Designing a minibinder against D-lactate dehydrogenase

Our target was bacterial fermentative D-lactate dehydrogenase, possibly just one domain of it: MRITLFSSKTYDRDSFLAANRPHGFELHFLEARLDPDTATLAAGAEVVCPFVNDVLSAPVLEKLAAGGTRLIALRSAGYNHVDLACAQRLGLPVVRVPAYSPHAVAEHTVALILGKGDRFIFRTSS

We started from this 75-residue minibinder: MSSSDEVSPEELEKYFEILAMILSYQIEEYRRQGIPIDPDSPEFEAMFDYLVIAASPALAESMRRFLKEWIRRNQ

A model of the two together, with the target as the first chain:
Amino acid sequence: MRITLFSSKTYDRDSFLAANRPHGFELHFLEARLDPDTATLAAGAEVVCPFVNDVLSAPVLEKLAAGGTRLIALRSAGYNHVDLACAQRLGLPVVRVPAYSPHAVAEHTVALILGKGDRFIFRTSS
Amino acid sequence: MSSSDEVSPEELEKYFEILAMILSYQIEEYRRQGIPIDPDSPEFEAMFDYLVIAASPALAESMRRFLKEWIRRNQ
């Protein structure tokens, strides 16, 4: 199974490669943002992993489905950038990770448990 | 409206493999912190509804059943 990530950064690559080790999925990392012009870059991938600033409008979703996409796996908690009505009409399921990515979820969860509220305090006294 | 033929059994297994990657990472992290997930709890249903945003009713039920069984085997 091929998984294509849009708007990927070095930490996405490192985190997904580590998480993928026991699964053996084919990972394709694109730095490009997902939009109507770049959607065809995912052709042949059954899973697409967009980020928060990627565009998943109806035209984009239609191009992804035509290119063989069968699952949208969001790397974001928010899904306001996704036309869910179009996804449902296309029979294209949409899932999200509980947080940003499997690796970032673990690091973020530990930081929140140890320093709950500290994110608002990191700007103190400097 | 989704049709019953939109997802093949082989395609369902591919979805389950990606869900297993996401869920195994999350559950392993919670277990390290002493926070187990009970597949028969309201907390599981809340996590599942958080995880699966859009799917046909048939696909969502198959994913739910798979995740519950997977958690039980990997306890």

Every structure and binding outcome here came from a model, and none was measured.

We began with K14N, E17W and Q26L, which on a quick pass seemed neutral for predicted binding. All three lay in the binder's first helix. The model could not place the binder reliably with or without them, so there were no contacts to interpret. The starting design remained the template, meaning the best design so far, on which each variant was built.

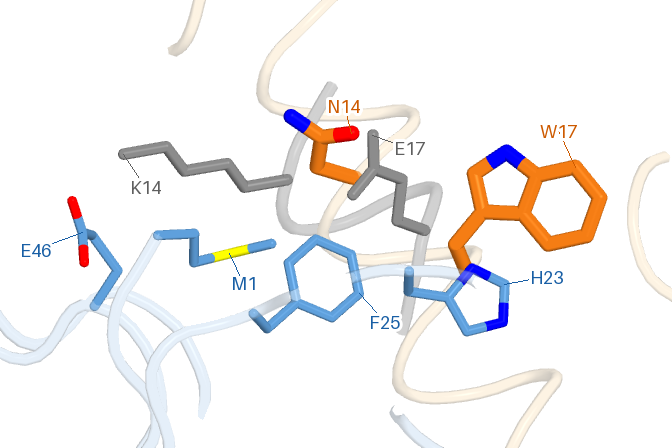
Binder substitutions E17W and K14N with target M1, H23, F25 and E46; old side chains are gray, new ones orange and target residues blue. In every panel, a dashed line is a polar contact in that particular model; the discussion ignores those that don't recur across predictions.

The model said E11Y, Y15F and I53L strengthened the interface, and this variant became the template. Now we had a credible pose. In the first helix, Y11 lay against target M1 and E46, and F15 against target L71. In a loop, L53 nestled among target Y79, L84, V94 and R96, with a backbone hydrogen bond to V94. Added nonpolar contact may have settled the binder, though no substitution could be credited alone.

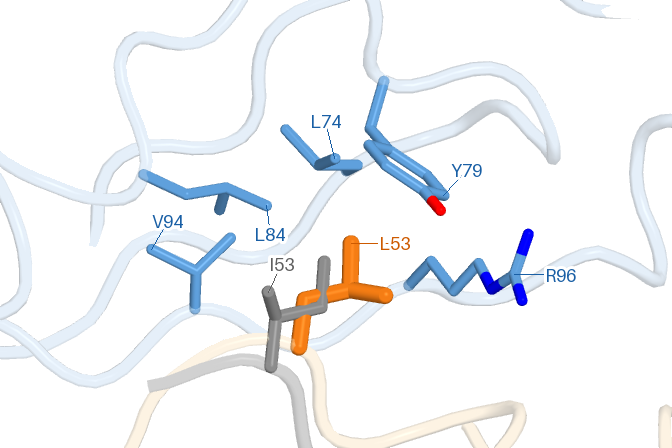
I53L with target Y79, L84, V94 and R96, the old binder overlaid on the new pose.

Applied together, Y30M, Y50E, L51D and L53Y yielded a far looser predicted binder, and we kept the template. The pose became uncertain again. Binder Y30 had hydrogen-bonded to target H108, Y50 and L51 had held target R96 through backbone hydrogen bonds, and Y50 had also covered target P98 and F120. Acids on that largely nonpolar surface could have been costly, as could a bulky ring at 53.

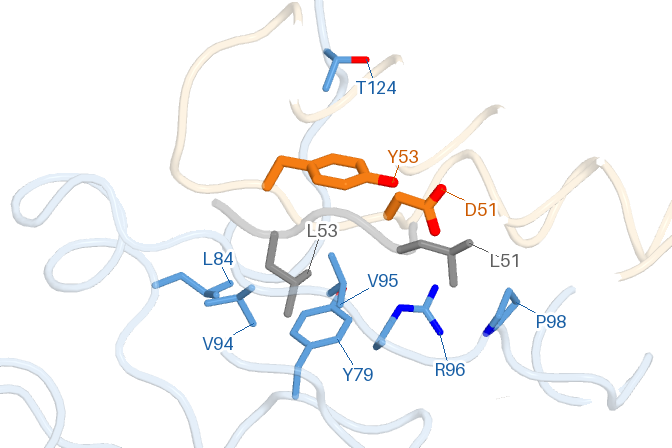
L53Y and L51D with target Y79, V94, R96 and P98.

With L53V and L59F, predicted binding improved, and both were carried forward. V53 kept the leucine's partners and its backbone bond, while F59, in the third helix, rested on target P93 as L59 had. Elsewhere, binder F15 reached target M1 and R70, and E29 reached target A99. The local contacts alone did not explain the gain.

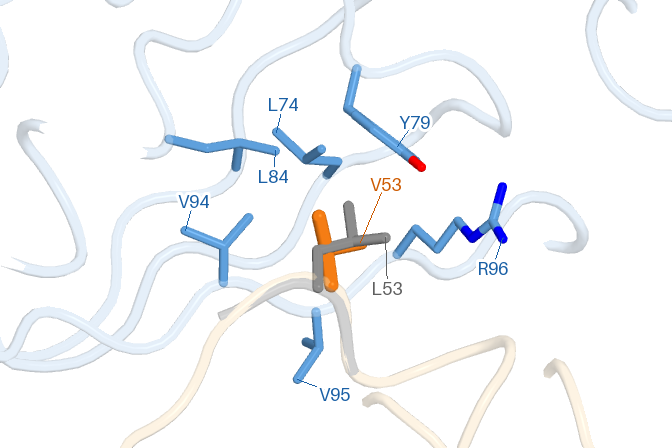
L53V with target Y79, L84, V94 and R96.

A first look at Y11T and A46E suggested that they hurt predicted binding, so neither was kept. Binder Y11 had leaned on target M1 and R70, whereas the short threonine only grazed M1, and the pose moved. Position 46 made no consistent contact as either residue, which made the lost ring the likelier cause.

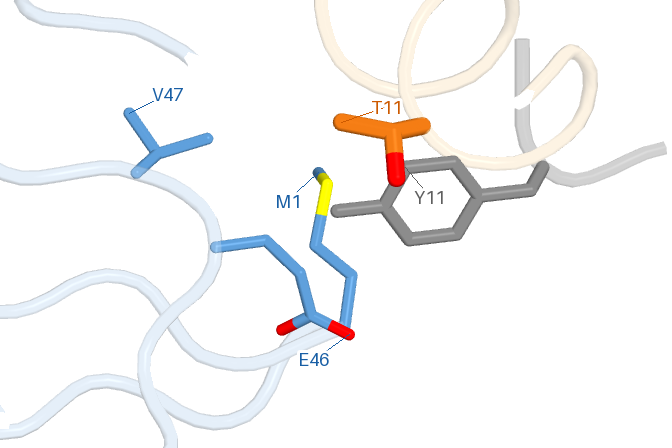
Y11T with target M1, E46 and V47, the old binder overlaid on the new pose.

According to the model, Y25Q weakened the interface, and the template stood. The tyrosine, in the first helix, had lain across target S15, A99 and Y100. Glutamine merely brushed target A19, and as the binder shifted, its I22 lost target A73. A polar amide was presumably a poor replacement for the ring's nonpolar surface.

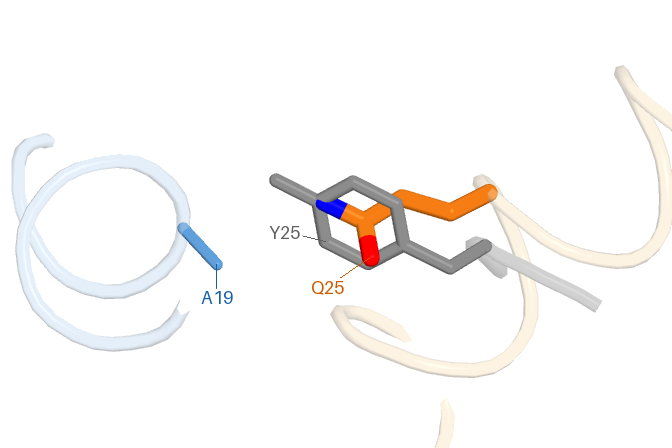
Y25Q with target A19, the old binder overlaid on the new pose.

E17A yielded a looser binder in the prediction and was set aside. Binder E17 had rested against target F25, which alanine hardly reached. Even a charged side chain has a nonpolar stem, and in this template that stem may have supplied useful packing.

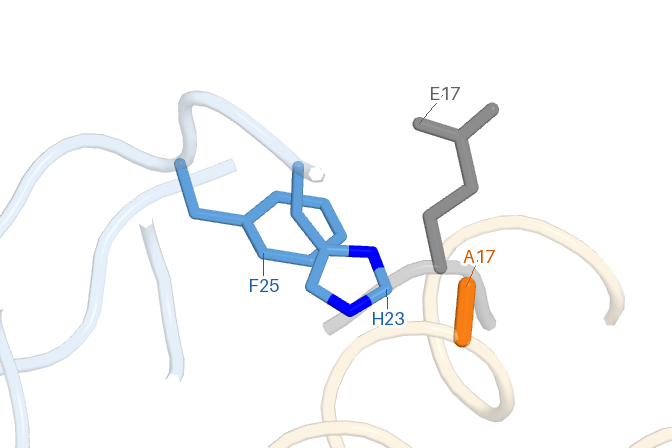
E17A with target H23 and F25.

As for M21H, predicted binding suffered badly, and we stayed with the template. Binder M21 had stretched across target A19, N20, H23 and F25, but histidine retained only A19. The pose shifted, and binder I18 lost target M1 and I3. A flexible, nonpolar chain apparently followed this surface better than a rigid, polar ring.

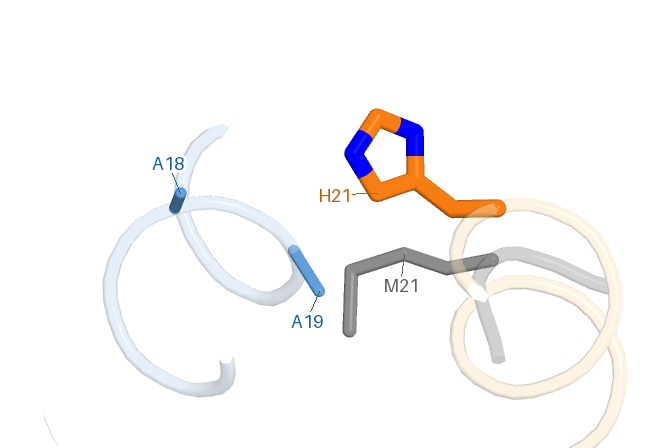
M21H with target A18 and A19, the old binder overlaid on the new pose.

On a quick pass, Y25M, A54G and M63F seemed to help predicted binding, giving us a new template. Curiously, each touched less. M25 kept only target S15, G54 kept its backbone bond to target V94 but lost the packing, and F63 scarcely met target V95. The benefit may have come from the shifted pose, in which binder Y11 hydrogen-bonded to target E46 and F15 gained target E46 and V47.

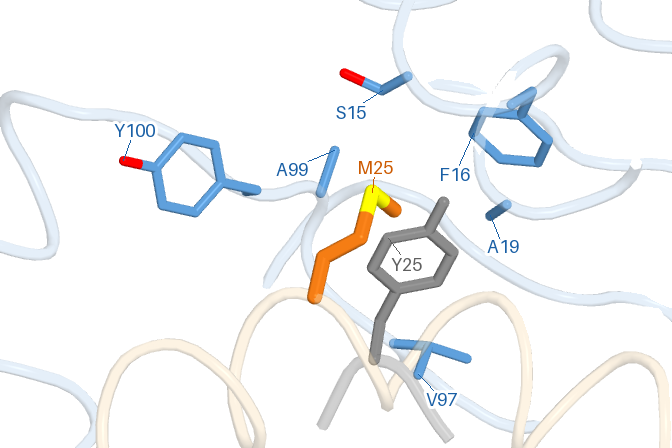
Y25M with target S15, F16, A99 and Y100.

The model said K14E, F15Y, Q26A and A55V strengthened the interface, and all four entered the template. Binder positions 14, 15 and 55 kept their partners. The clearest local change was at 26, where glutamine had only skimmed target P98 and A99, and alanine sat against P98 and Y100. The smaller residue may have let the helix settle closer, since binder L23 also gained target P98 and Y30 hydrogen-bonded to target H108. Still, its effect was not isolated.

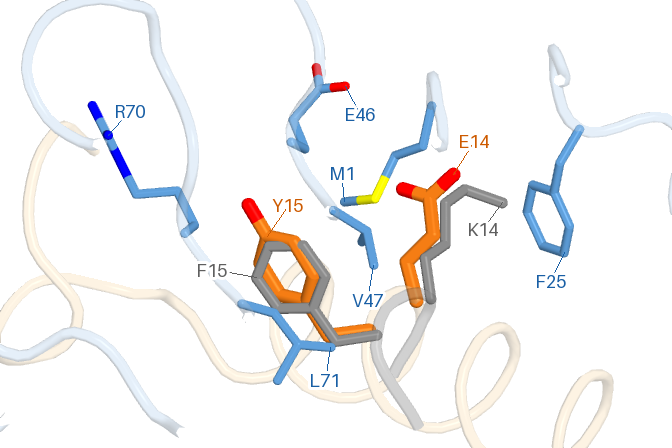
F15Y and K14E with target M1, E46, V47, R70 and L71.

E14L, L51V and F59L yielded a much looser predicted binder and were dropped. L14 still touched target M1, and V51 preserved both the backbone bond to target R96 and the contact with P98. However, L59 nearly lost target P93, and in the altered pose binder Y15 came away from target M1, E46 and V47. Those losses offered a plausible explanation without identifying the substitution responsible.

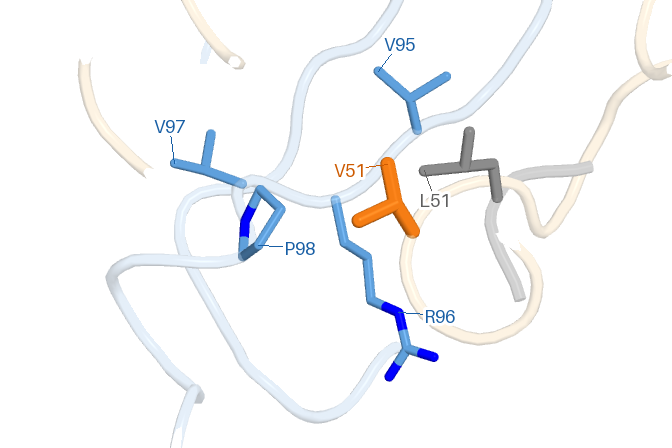
L51V with target V95, R96 and P98.

When it came to E14K, M21Y and Y50F, predicted binding suffered heavily, leaving the template unchanged. K14 stayed on target M1. Y21 gave up target N20 and F25 while picking up P22, and F50 kept its backbone bond but traded target P98 for H108. The binder moved, breaking its hydrogen bonds from Y30 to target H108 and from Q33 to target P102. A ring at 21 was again a suspect, though not the only one.

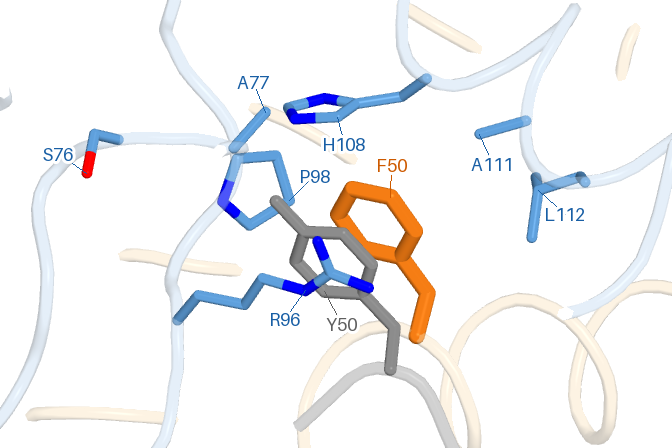
Y50F with target R96, P98 and H108.

A quick assessment of L19E suggested a large loss of predicted binding, so leucine stayed. Binder L19 had packed against target L71 and V95, and with glutamate there the model found no reliable pose. The likely reason was the cost of taking a charge out of water and pressing it against hydrocarbon side chains.

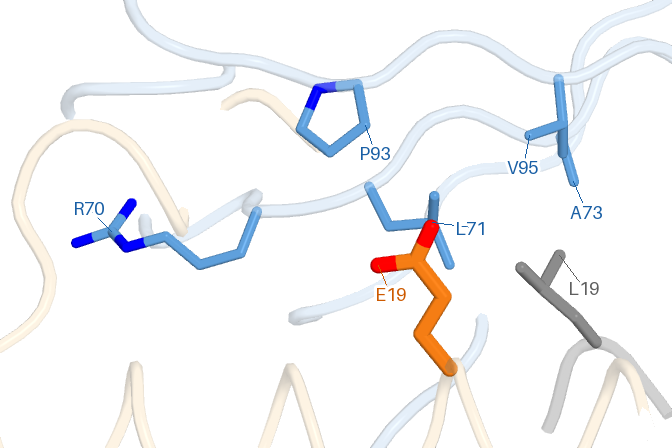
L19E with target L71 and V95, the variant overlaid on the earlier design's pose.

The model said L51I strengthened the interface, and we carried it forward. At the end of the second helix, isoleucine kept the backbone bond to target R96 and the contact with P98, and added target V95. Farther away, binder Y30 gained target F122, while I35 and E43 gained target F120. Branching nearer the backbone may have fitted this stretch of the target better.

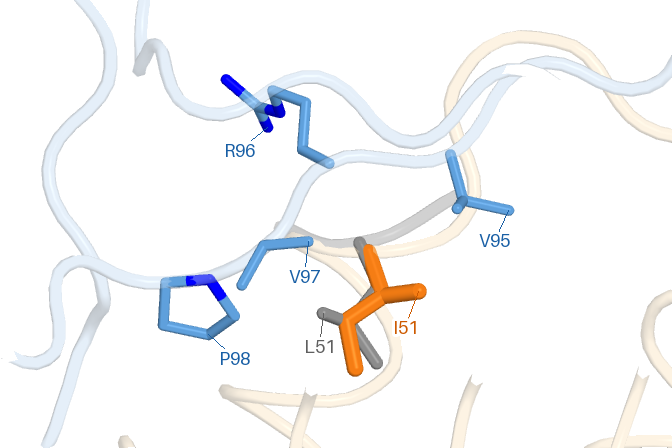
L51I with target V95, R96 and P98.

E17A, I18V and E29N yielded a binder predicted to be about equivalent to the template, which we retained. By now binder E17 only grazed the target, perhaps explaining why alanine was tolerated this time. V18 kept target M1, I3, F25 and V47. N29 exchanged target P102 and V105 for Y100 and a hydrogen bond to the A99 backbone, while binder Y30 lost target H108. Gains and losses may have cancelled.

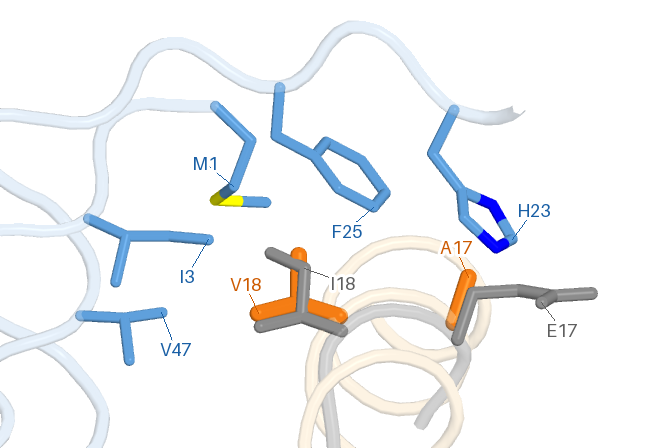
I18V and E17A with target M1, I3, F25 and V47.

With Y15W, Y30W and V53A, predicted binding fell sharply, and none was kept. Each position lost most of its partners. W15 held only target R70, W30 only target V105, without the hydrogen bond to H108, and A53 only target Y79. The tryptophans may have been too bulky and the alanine too small, but their effects could not be separated.

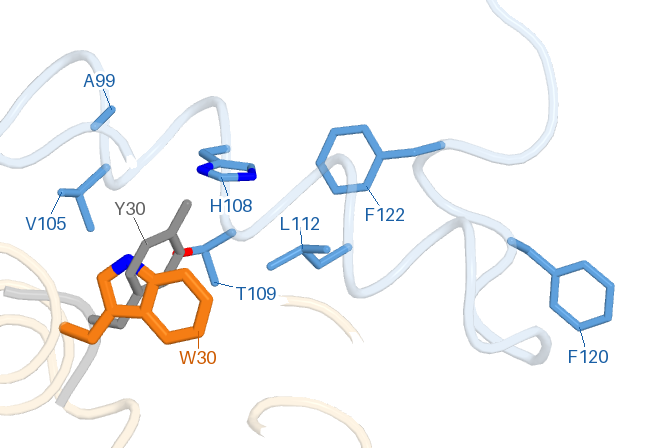
Y30W with target V105, H108 and F122.

At first glance, V7A, M21W and M25Q seemed to hurt predicted binding greatly, and the template stayed. Binder position 7 had no stable contact either way. W21 hydrogen-bonded to target H23 but lost A19 and N20. M25 had by then spread over target S15, F16, A19 and Y100, of which Q25 kept only A19. The pose shifted, and the new bond apparently could not repay the lost packing.

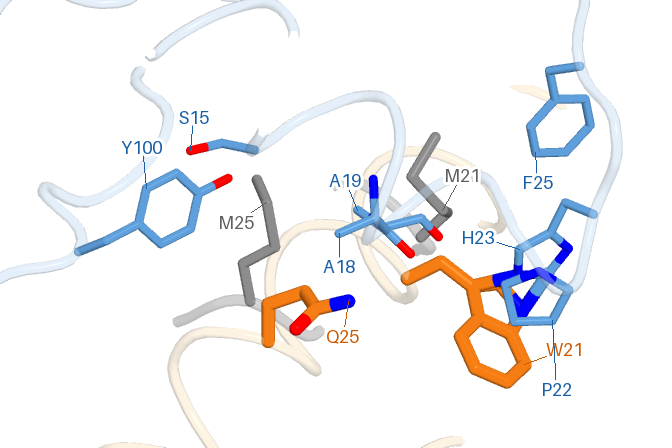
M21W and M25Q with target S15, A19, H23 and Y100.

In the model, M1W and L23E weakened the interface severely, so both were discarded. The binder's new W1 found target P93, where its methionine had made no lasting contact. But binder L23 had lain snugly on target V97 and P98, and glutamate only brushed them and R96. A charge on that nonpolar patch was the more likely culprit.

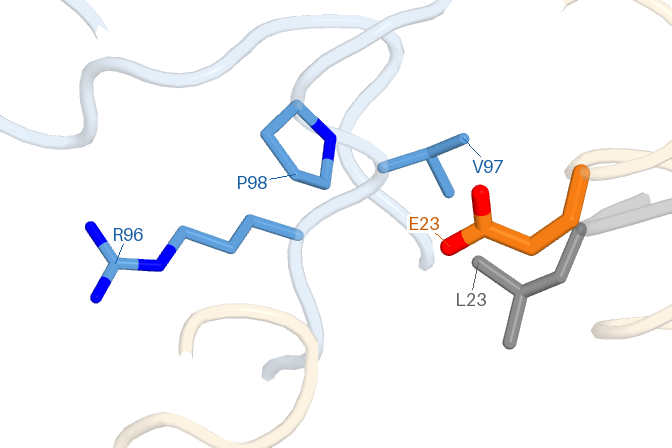
L23E with target R96, V97 and P98.

E14Y and I51V yielded a predicted binder on a par with the template and were not adopted. Y14 added target F25 to its contact with M1, while V51 kept all of isoleucine's partners, including target V95. Valine therefore looked acceptable here, although the tyrosine could have masked a cost.

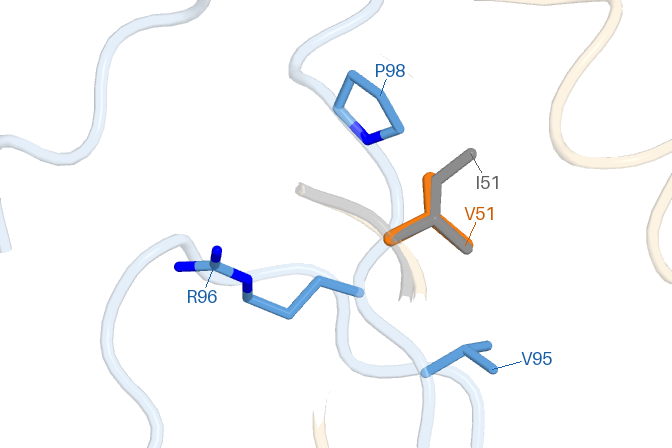
I51V with target V95, R96 and P98.

The best design overall was thus the template established by L51I, with a confidently modelled interface and far better predicted binding than the start: MSSSDEVSPEYLEEYFEILAMILSMAIEEYRRQGIPIDPDSPEFEAMFDYIVVGVSPAFAESFRRFLKEWIRRNQ

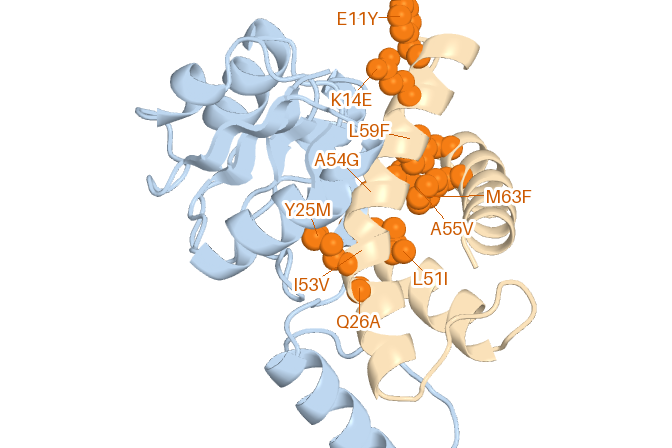
The final complex, with the target pale blue, the binder pale orange and side chains that differ from the start as orange spheres.

So what did this target want? The predictions favored a first helix with a mostly nonpolar face: Y15 and I18 around target M1 and V47, L19 on target L71 and V95, and I22 and L23 on target V97. They favored flexible methionine at binder position 21 and a nonpolar side chain at 25, and the best design paired these with a small alanine at 26. Beyond that, binder Y30 and Q33 supplied hydrogen bonds near target H108 and P102, while I35, A46 and M47 covered target F120 and F122.

The other anchor ran along target P93 to P98. There the predictions favored backbone hydrogen bonds from binder Y50, I51 and G54, supported by branched aliphatic side chains at 51 and 53, with V55 and F59 on target P93.

The clearest things to avoid were a negative charge at binder position 19, histidine at 21 and glutamine at 25. With less certainty, because they came in combinations, the predictions also disfavored acids at 23, 50 and 51, larger rings at 21, tryptophan at 15 and 30, and either tyrosine or alanine at 53.